# Nanobody design against a cyanobacterial plasmid stabilization system protein

Target, a plasmid stabilization system protein from Cyanophyceae: MEVQFSKRAVRFLKKQDAKTADRIRQKILQLQSMLEVEGVIPFNELDIKKLKGQWDGYFRLRIGQIRVIFTVVAGEIEVLLIYDIDVRGSVYE

Starting nanobody, numbered sequentially along the chain: QVQLVESGGGLVQVGGSLRLSCVVSGSIFSLAFIGWYRQAPGKRREMVADIYSANNIDYAGSVKGRFTISRDNAKKTSYLQMNNVKPEDTGVYYCRLSFSGDYWGQGTQVTVSS

A model of the two together, with the target as the first chain:
Amino acid sequence: MEVQFSKRAVRFLKKQDAKTADRIRQKILQLQSMLEVEGVIPFNELDIKKLKGQWDGYFRLRIGQIRVIFTVVAGEIEVLLIYDIDVRGSVYE
Amino acid sequence: QVQLVESGGGLVQVGGSLRLSCVVSGSIFSLAFIGWYRQAPGKRREMVADIYSANNIDYAGSVKGRFTISRDNAKKTSYLQMNNVKPEDTGVYYCRLSFSGDYWGQGTQVTVSS
């Protein structure tokens, strides 16, 4: 499984201090690993919520006050797409 | 412990090509952002290229279309392919690993002869 970041996600990550960036990195690695091994979204192990409406097929991973919006794209190789990262998550429900 | 070792530098003629390699040792390579930076004598270190993921790469305007950054996660290696080199490309090229910590290699010298 390949991990890809949107430009918005990269921009957010570049603004974080090393400790915060490491927390986000570790959680994304955990999400990737569990998706590869178990083949399912690990709702019980991570703070994940499925999004609705126009965001159907997207998920929100919470890391403290940080929200990670992601999806899994099927293809020749499955892709974990980190669509957005922000603070307080008010943009997505 | 994280170590970055650049190689492939040397003397290259104007208009020529050179490929730099950065081998990362240690536990941190997955999801790290990898960049190549350069420093000419008397100048500040400047970004040349950053690769965040296969589809999210930034280049300095001065090298866009001439240089290509890539990564091989299995080998924990980044490459910088330098084509159509110019005298202003002369400098020490450093590999950088970021997104969790900030690690730099010792650099490899590239000298473009006219």

All structures and binding effects described here came from prediction rather than laboratory measurement.

## Phe99 and the CDR2 contacts

The first variant changed the binder's Phe99 to Val and Gly101 to Val, and its complex was predicted to be far weaker than that of the starting design, the initial working design. In CDR3, Phe99 had rested against the target's Phe5, Leu13, Ala21 and Arg25, while Gly101 grazed Ala18. The variant could not be placed reliably. Valine may have been too short for that largely hydrophobic surface, or too bulky in place of glycine.

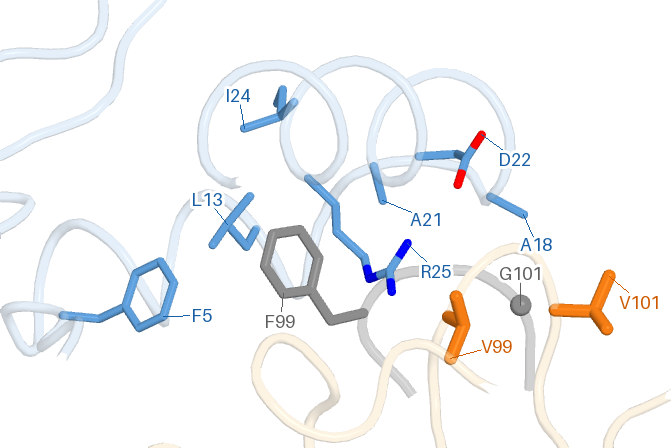
Phe99 to Val and Gly101 to Val, overlaid on the earlier pose near the target's Phe5, Leu13, Ala18 and Arg25, with old side chains gray, new ones orange and target residues blue. Each close-up shows one of several predicted models, with close polar atoms joined by dashes; only those that persist from model to model count as bonds in the text.

Asn56 to Gly with Phe99 to Asp was likely detrimental to binding. Asn56, in CDR2, had hydrogen-bonded to the backbone of the target's Phe5 and Ser6. The new pose was uncertain, but glycine has no side chain to offer such bonds, and aspartate would bring charge to a greasy patch.

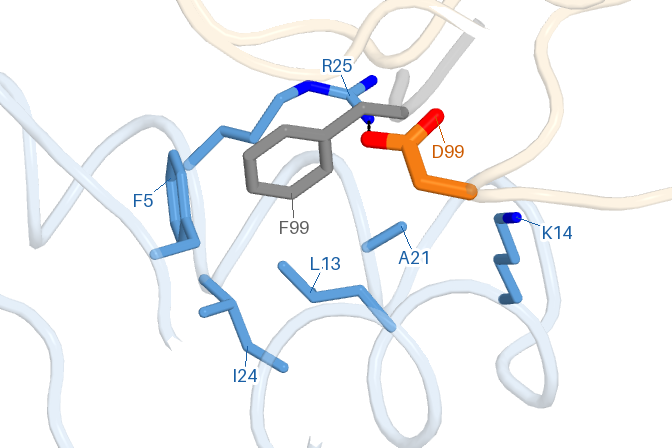
Phe99 to Asp, with the target's Phe5, Leu13, Ala21 and Arg25.

As a result of Tyr52 to Glu and Asp58 to Trp, both in CDR2, predicted affinity fell sharply. Tyr52 had leaned on the target's Val10 and Lys14 and hydrogen-bonded to the latter, whereas Asp58 only brushed Lys7. No dependable pose emerged. Glutamate could complement lysine's charge, but would probably cover valine poorly.

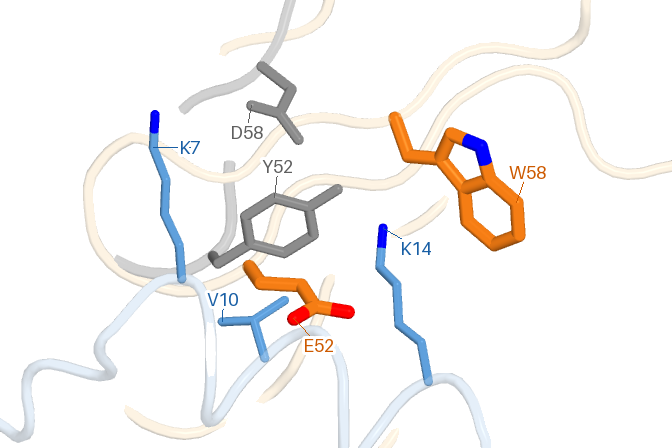
Tyr52 to Glu and Asp58 to Trp, with the target's Lys7, Val10 and Lys14.

Carrying Leu31 to Phe and Phe99 to Pro, the binder was expected to attach much less firmly. Leu31, in CDR1, had nestled among the target's Val3, Ile28 and Leu29. With the placement unresolved, crowding there was one possible cause, and the loss of the ring at binder position 99 another.

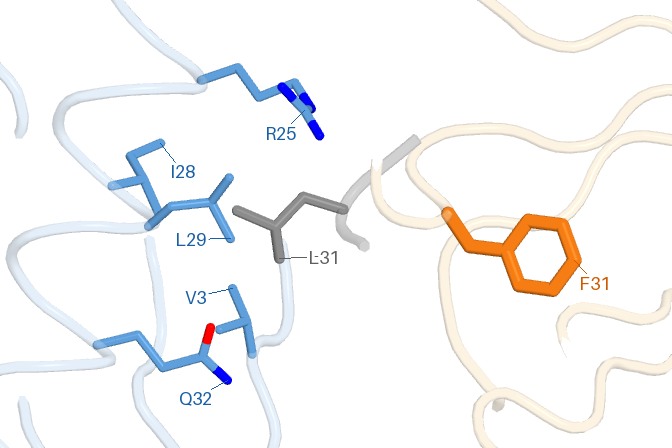
Leu31 to Phe, overlaid on the earlier pose beside the target's Val3, Ile28 and Leu29.

Asn55 to Asp with Asn56 to His greatly weakened predicted binding and left no trustworthy pose. Asn55, in CDR2, had touched and hydrogen-bonded to the target's Gln4. Aspartate lacks the amide's hydrogen-bond donor, and histidine may have fitted poorly against the target backbone that Asn56 had held.

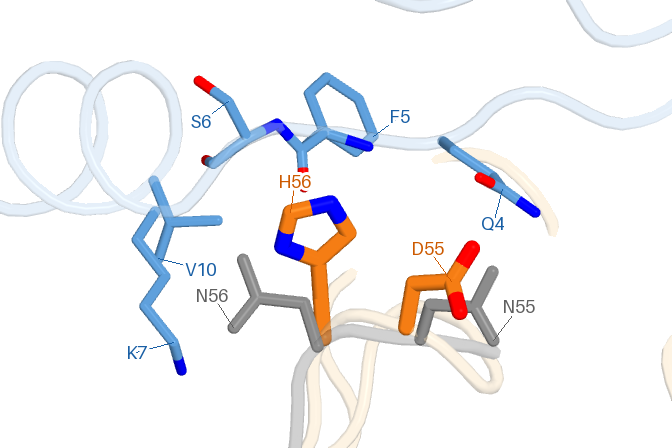
Asn55 to Asp and Asn56 to His, overlaid on the earlier pose along the target's Gln4, Phe5 and Ser6.

For the variant with Ile28 to Thr and Tyr52 to Phe, computed affinity was far lower. The binder's Ile28, in CDR1, had lain against the target's Arg25. Threonine offers less nonpolar surface, and phenylalanine lacks the hydroxyl that presumably bonded to the target's Lys14. The pose was too uncertain to show which mattered, and the starting sequence remained the working design.

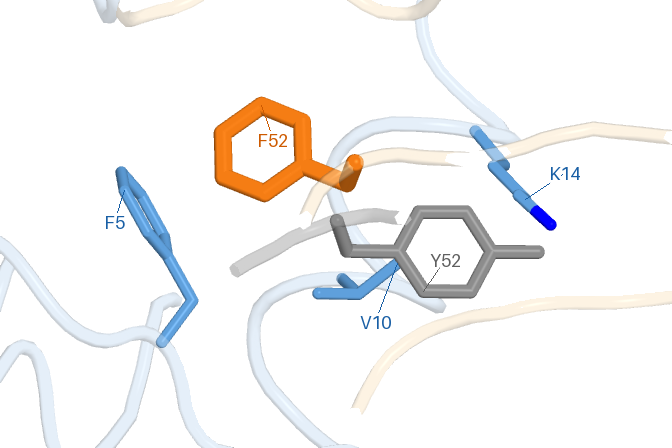
Tyr52 to Phe, with the target's Phe5, Val10 and Lys14.

## The loops around the target's Asp22 and Arg25

With Ile28 to Lys and Ser100 to Gly, the modelled complex was tighter, and this variant became the working design. Lys28 traded the contact with the target's Arg25 for a salt bridge to Asp22, although it sat near Arg25's like charge. In CDR3, Ser100 had touched and hydrogen-bonded to Asp22, whereas glycine only skimmed that helix. Phe99 also gained contact with the target's Ile24. The salt bridge plausibly helped, but neither change was tested alone.

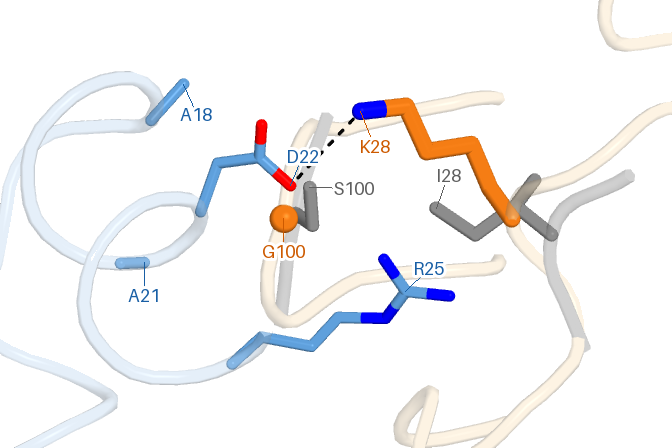
Ile28 to Lys and Ser100 to Gly, with the target's Ala18, Ala21, Asp22 and Arg25.

Leu31 to Ser with Tyr52 to Val was likely very harmful to binding, and gave no reliable pose. Both changes shortened side chains that had covered hydrophobic target residues, around Val3 and Val10 respectively. Valine also could not supply the hydrogen bond to the target's Lys14.

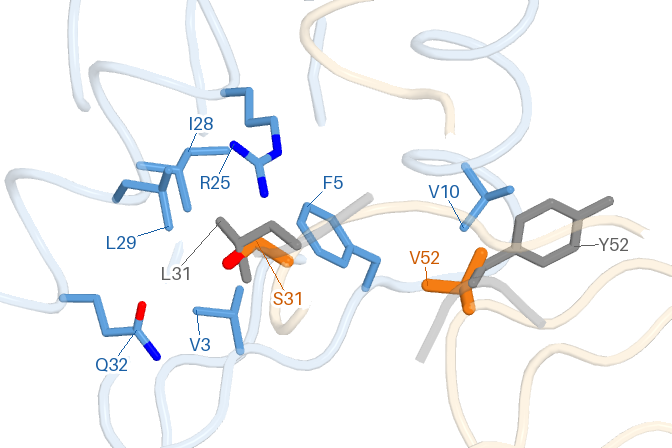
Leu31 to Ser and Tyr52 to Val, with the target's Val3, Val10, Ile28 and Leu29.

After Ser30 to Trp and Phe99 to Tyr, predicted affinity dropped steeply. Ser30, in CDR1, had touched the target's Leu29 and bonded to Arg25 through its own backbone. The variant's position was unclear. Tryptophan may have been too large, or tyrosine's hydroxyl unwelcome in the nonpolar site of Phe99.

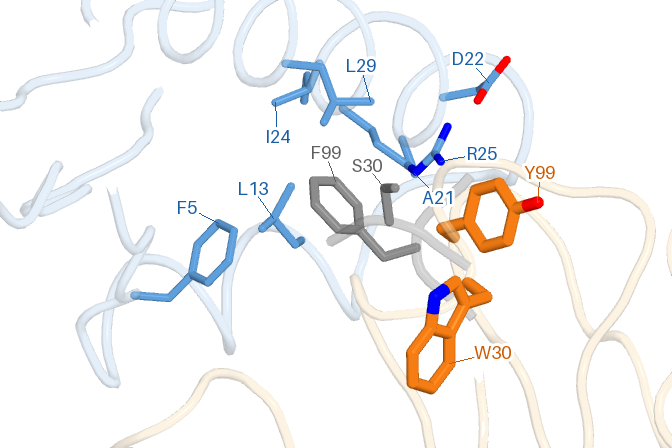
Ser30 to Trp and Phe99 to Tyr, overlaid on the earlier pose near the target's Phe5, Leu13, Arg25 and Leu29.

With Tyr52 to Trp and Phe99 to Met, the binder was expected to hold far less firmly. Both replacements could make hydrophobic contacts, yet no convincing pose resulted. This suggested that shape mattered as well as greasiness, against either the target's Val10 and Lys14 or its Phe5 and Leu13.

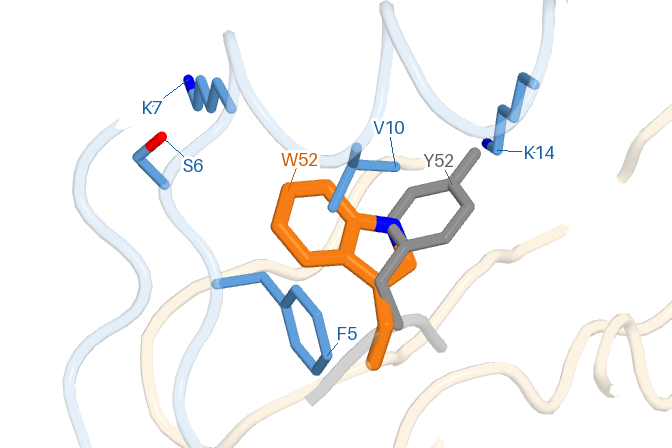
Tyr52 to Trp, with the target's Phe5, Val10 and Lys14.

Asn55 to Gly with Gly100 to Ser severely weakened modelled binding and left the pose undetermined. Glycine removed the side chain beside the target's Gln4 and may have loosened CDR2. Serine restored the starting residue where Gly100 had lightly touched the target's Asp22 and Arg25.

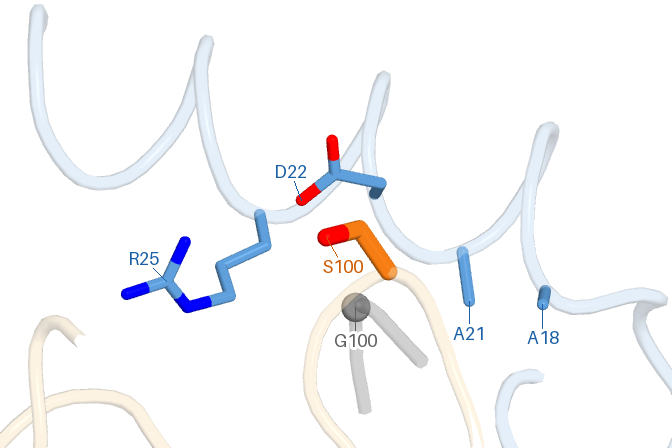
Gly100 to Ser, overlaid on the earlier pose near the target's Ala18, Ala21, Asp22 and Arg25.

The variant with Ser27 to Gly and Gly100 to Ser had higher predicted affinity and became the working design. Ser27, in CDR1, had grazed the target's Arg25, and glycine made no lasting contact. Ser100 now rested on Arg25, as did Leu31, and Phe99 gained a backbone-to-backbone hydrogen bond with the target's Asp22. Glycine may have let CDR1 settle differently. Since Ser100 appeared in both variants, Asn55 to Gly was the likelier cause of the preceding loss.

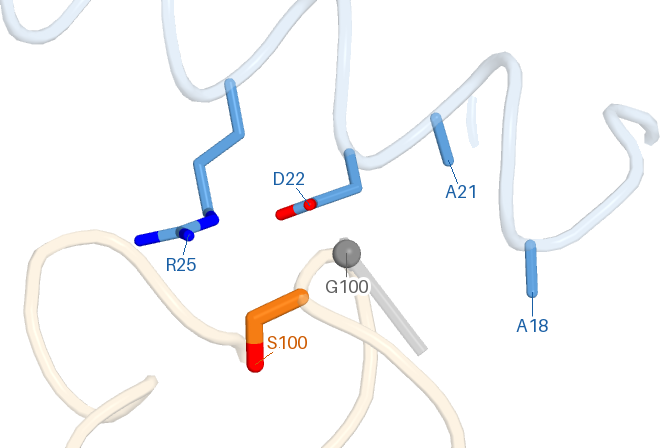
Gly100 to Ser, with the target's Ala18, Ala21, Asp22 and Arg25.

## The rim and the hydrophobic centre

The complex with Ser30 to Asp and Asn56 to Thr was predicted to be tighter, and both changes entered the working design. Asp30 kept the backbone bond to the target's Arg25 and the contact with Leu29. Thr56 still touched the target's Lys7 and bonded to the Phe5 backbone, but lost the bond to Ser6. These contacts did not explain the gain, though a negative charge near Arg25 may have helped.

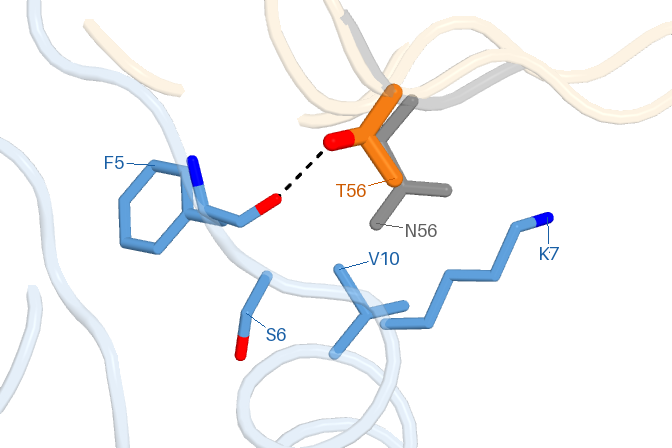
Asn56 to Thr, with the target's Phe5, Ser6, Lys7 and Val10.

Phe33 to Pro with Ser100 to Arg was likely highly detrimental to binding. Phe33, in CDR1, had covered the target's Phe5, Val10 and Leu13. No pose could be trusted, but proline would remove that cover and constrain the backbone, while arginine would bring bulk and like charge toward the target's Arg25.

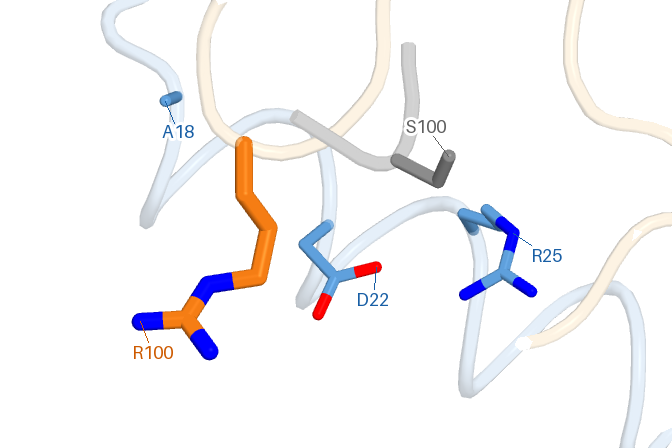
Ser100 to Arg, overlaid on the earlier pose near the target's Ala18, Asp22 and Arg25.

As a result of Ala54 to Gly and Ser100 to Asn, computed affinity decreased greatly. In CDR2, Ala54's backbone bond to the target's Gln4 dwindled to a faint touch. Asn100 still lay against the target's Arg25, but Lys28 lost its salt bridge to Asp22, and Asp30 lost its hold on Arg25 and Leu29. Changes in two loops thus seemed to unsettle the third.

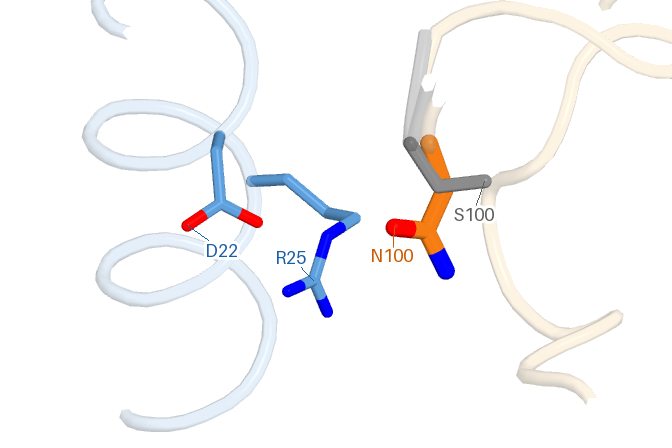
Ser100 to Asn, with the target's Asp22 and Arg25.

Carrying Phe33 to Ile and Phe99 to Tyr, the binder was predicted to attach much more loosely, without a well-defined pose. The two phenylalanines had shared the target's Phe5 and Leu13. Losing one ring and adding a polar group to the other probably spoiled that joint fit.

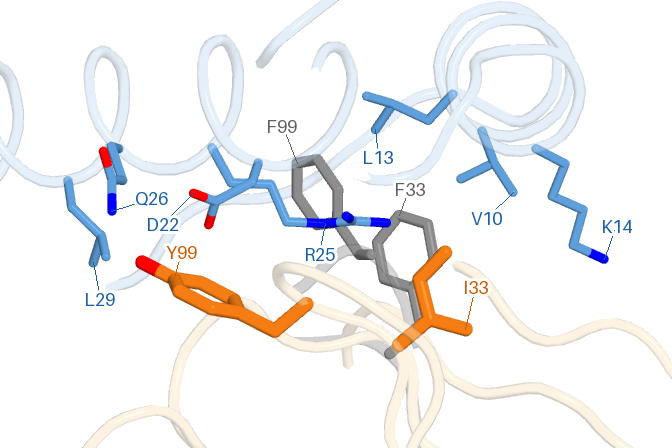
Phe33 to Ile and Phe99 to Tyr, with the target's Val10, Leu13, Asp22 and Arg25.

## Along the target's N-terminal strand

Ser53 to Trp with Ser100 to Thr markedly weakened predicted binding. Ser53, in CDR2, had fitted against the target's Gln4, hydrogen-bonding to it and to the Phe5 backbone. The variant had no reliable placement. Tryptophan probably could not fit so close to the strand, though threonine's added methyl near the target's Arg25 may also have cost something.

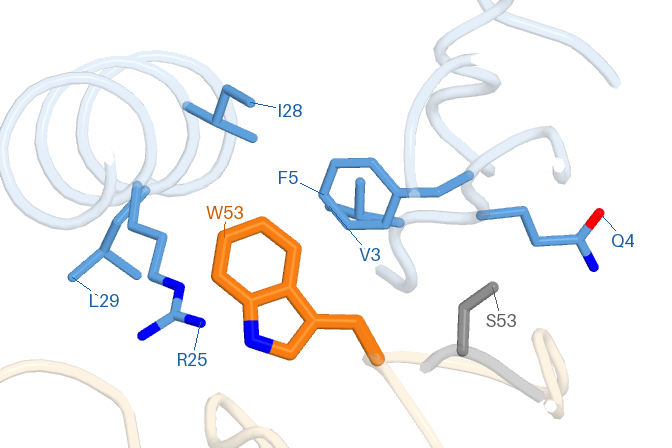
Ser53 to Trp, with the target's Val3, Gln4 and Phe5.

For Ser53 to Gly with Asp58 to Glu, expected affinity was far lower and the pose doubtful. Asp58 had only a marginal contact with the target's Lys7, and glutamate kept its charge. Losing the serine hydroxyl beside the target's Gln4 and Phe5 therefore seemed the likelier cause.

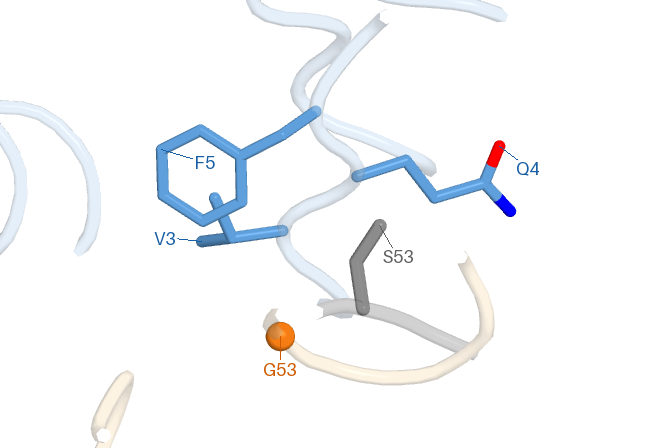
Ser53 to Gly, with the target's Val3, Gln4 and Phe5.

With Leu31 to Tyr and Thr56 to Glu, the modelled complex was much weaker and its arrangement uncertain. Tyrosine may have overfilled leucine's site among the target's Val3, Arg25, Ile28 and Leu29. Glutamate, though potentially attracted to the target's Lys7, could not replace threonine's hydroxyl as a donor to the Phe5 backbone.

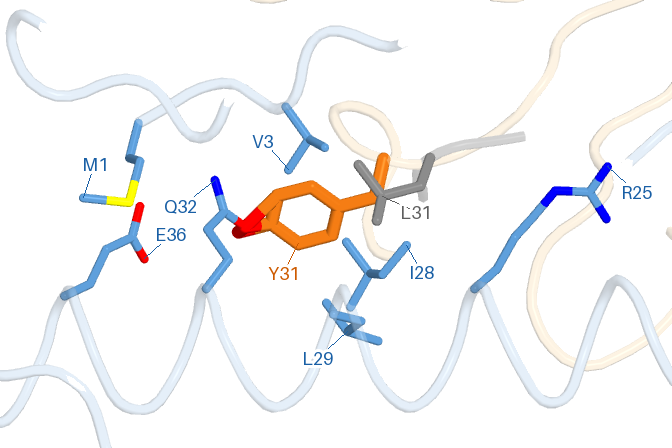
Leu31 to Tyr, with the target's Val3, Arg25, Ile28 and Leu29.

## What the target wants

The best design overall carried Ser27 to Gly, Ile28 to Lys, Ser30 to Asp and Asn56 to Thr. It had a confidently modelled interface and was predicted to bind far better than the start.

Final sequence: QVQLVESGGGLVQVGGSLRLSCVVSGGKFDLAFIGWYRQAPGKRREMVADIYSANTIDYAGSVKGRFTISRDNAKKTSYLQMNNVKPEDTGVYYCRLSFSGDYWGQGTQVTVSS

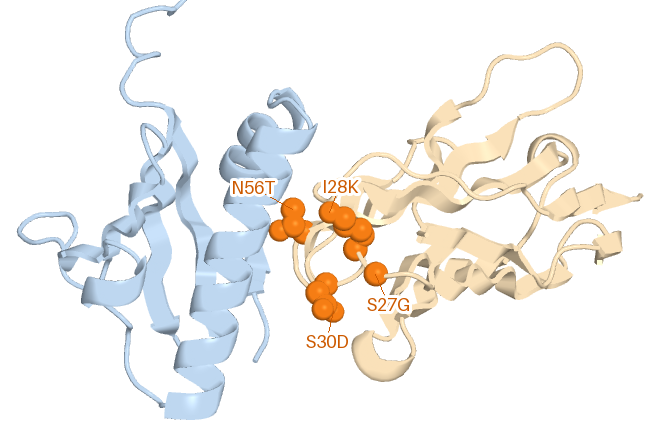
The whole final complex, with the target pale blue, the binder pale orange and side chains that differ from the start as orange spheres.

Because changes came in pairs, preferences at single positions remained inferences. The predictions favored keeping the binder's hydrophobic centre intact: Phe33 and Phe99 over the target's Phe5 and Leu13, Leu31 among Val3, Ile28 and Leu29, and Tyr52 covering Val10 while bonding to Lys14. Every variant that altered one of these fared worse, even with similar replacements.

Along the target's Gln4 and Phe5, the predictions favored compact hydrogen-bonding residues in CDR2: Ser53, Asn55 and Thr56, with Ala54 bonding through its backbone. The gains came from variants at the rim, with the binder's Lys28 pairing with the target's Asp22, Asp30 and a small Ser100 beside Arg25, and a flexible Gly27 nearby. The predictions argued against reshaping the hydrophobic centre, putting glycine, bulky rings or acidic residues at binder positions 53 to 56, and enlarging position 100 beyond serine.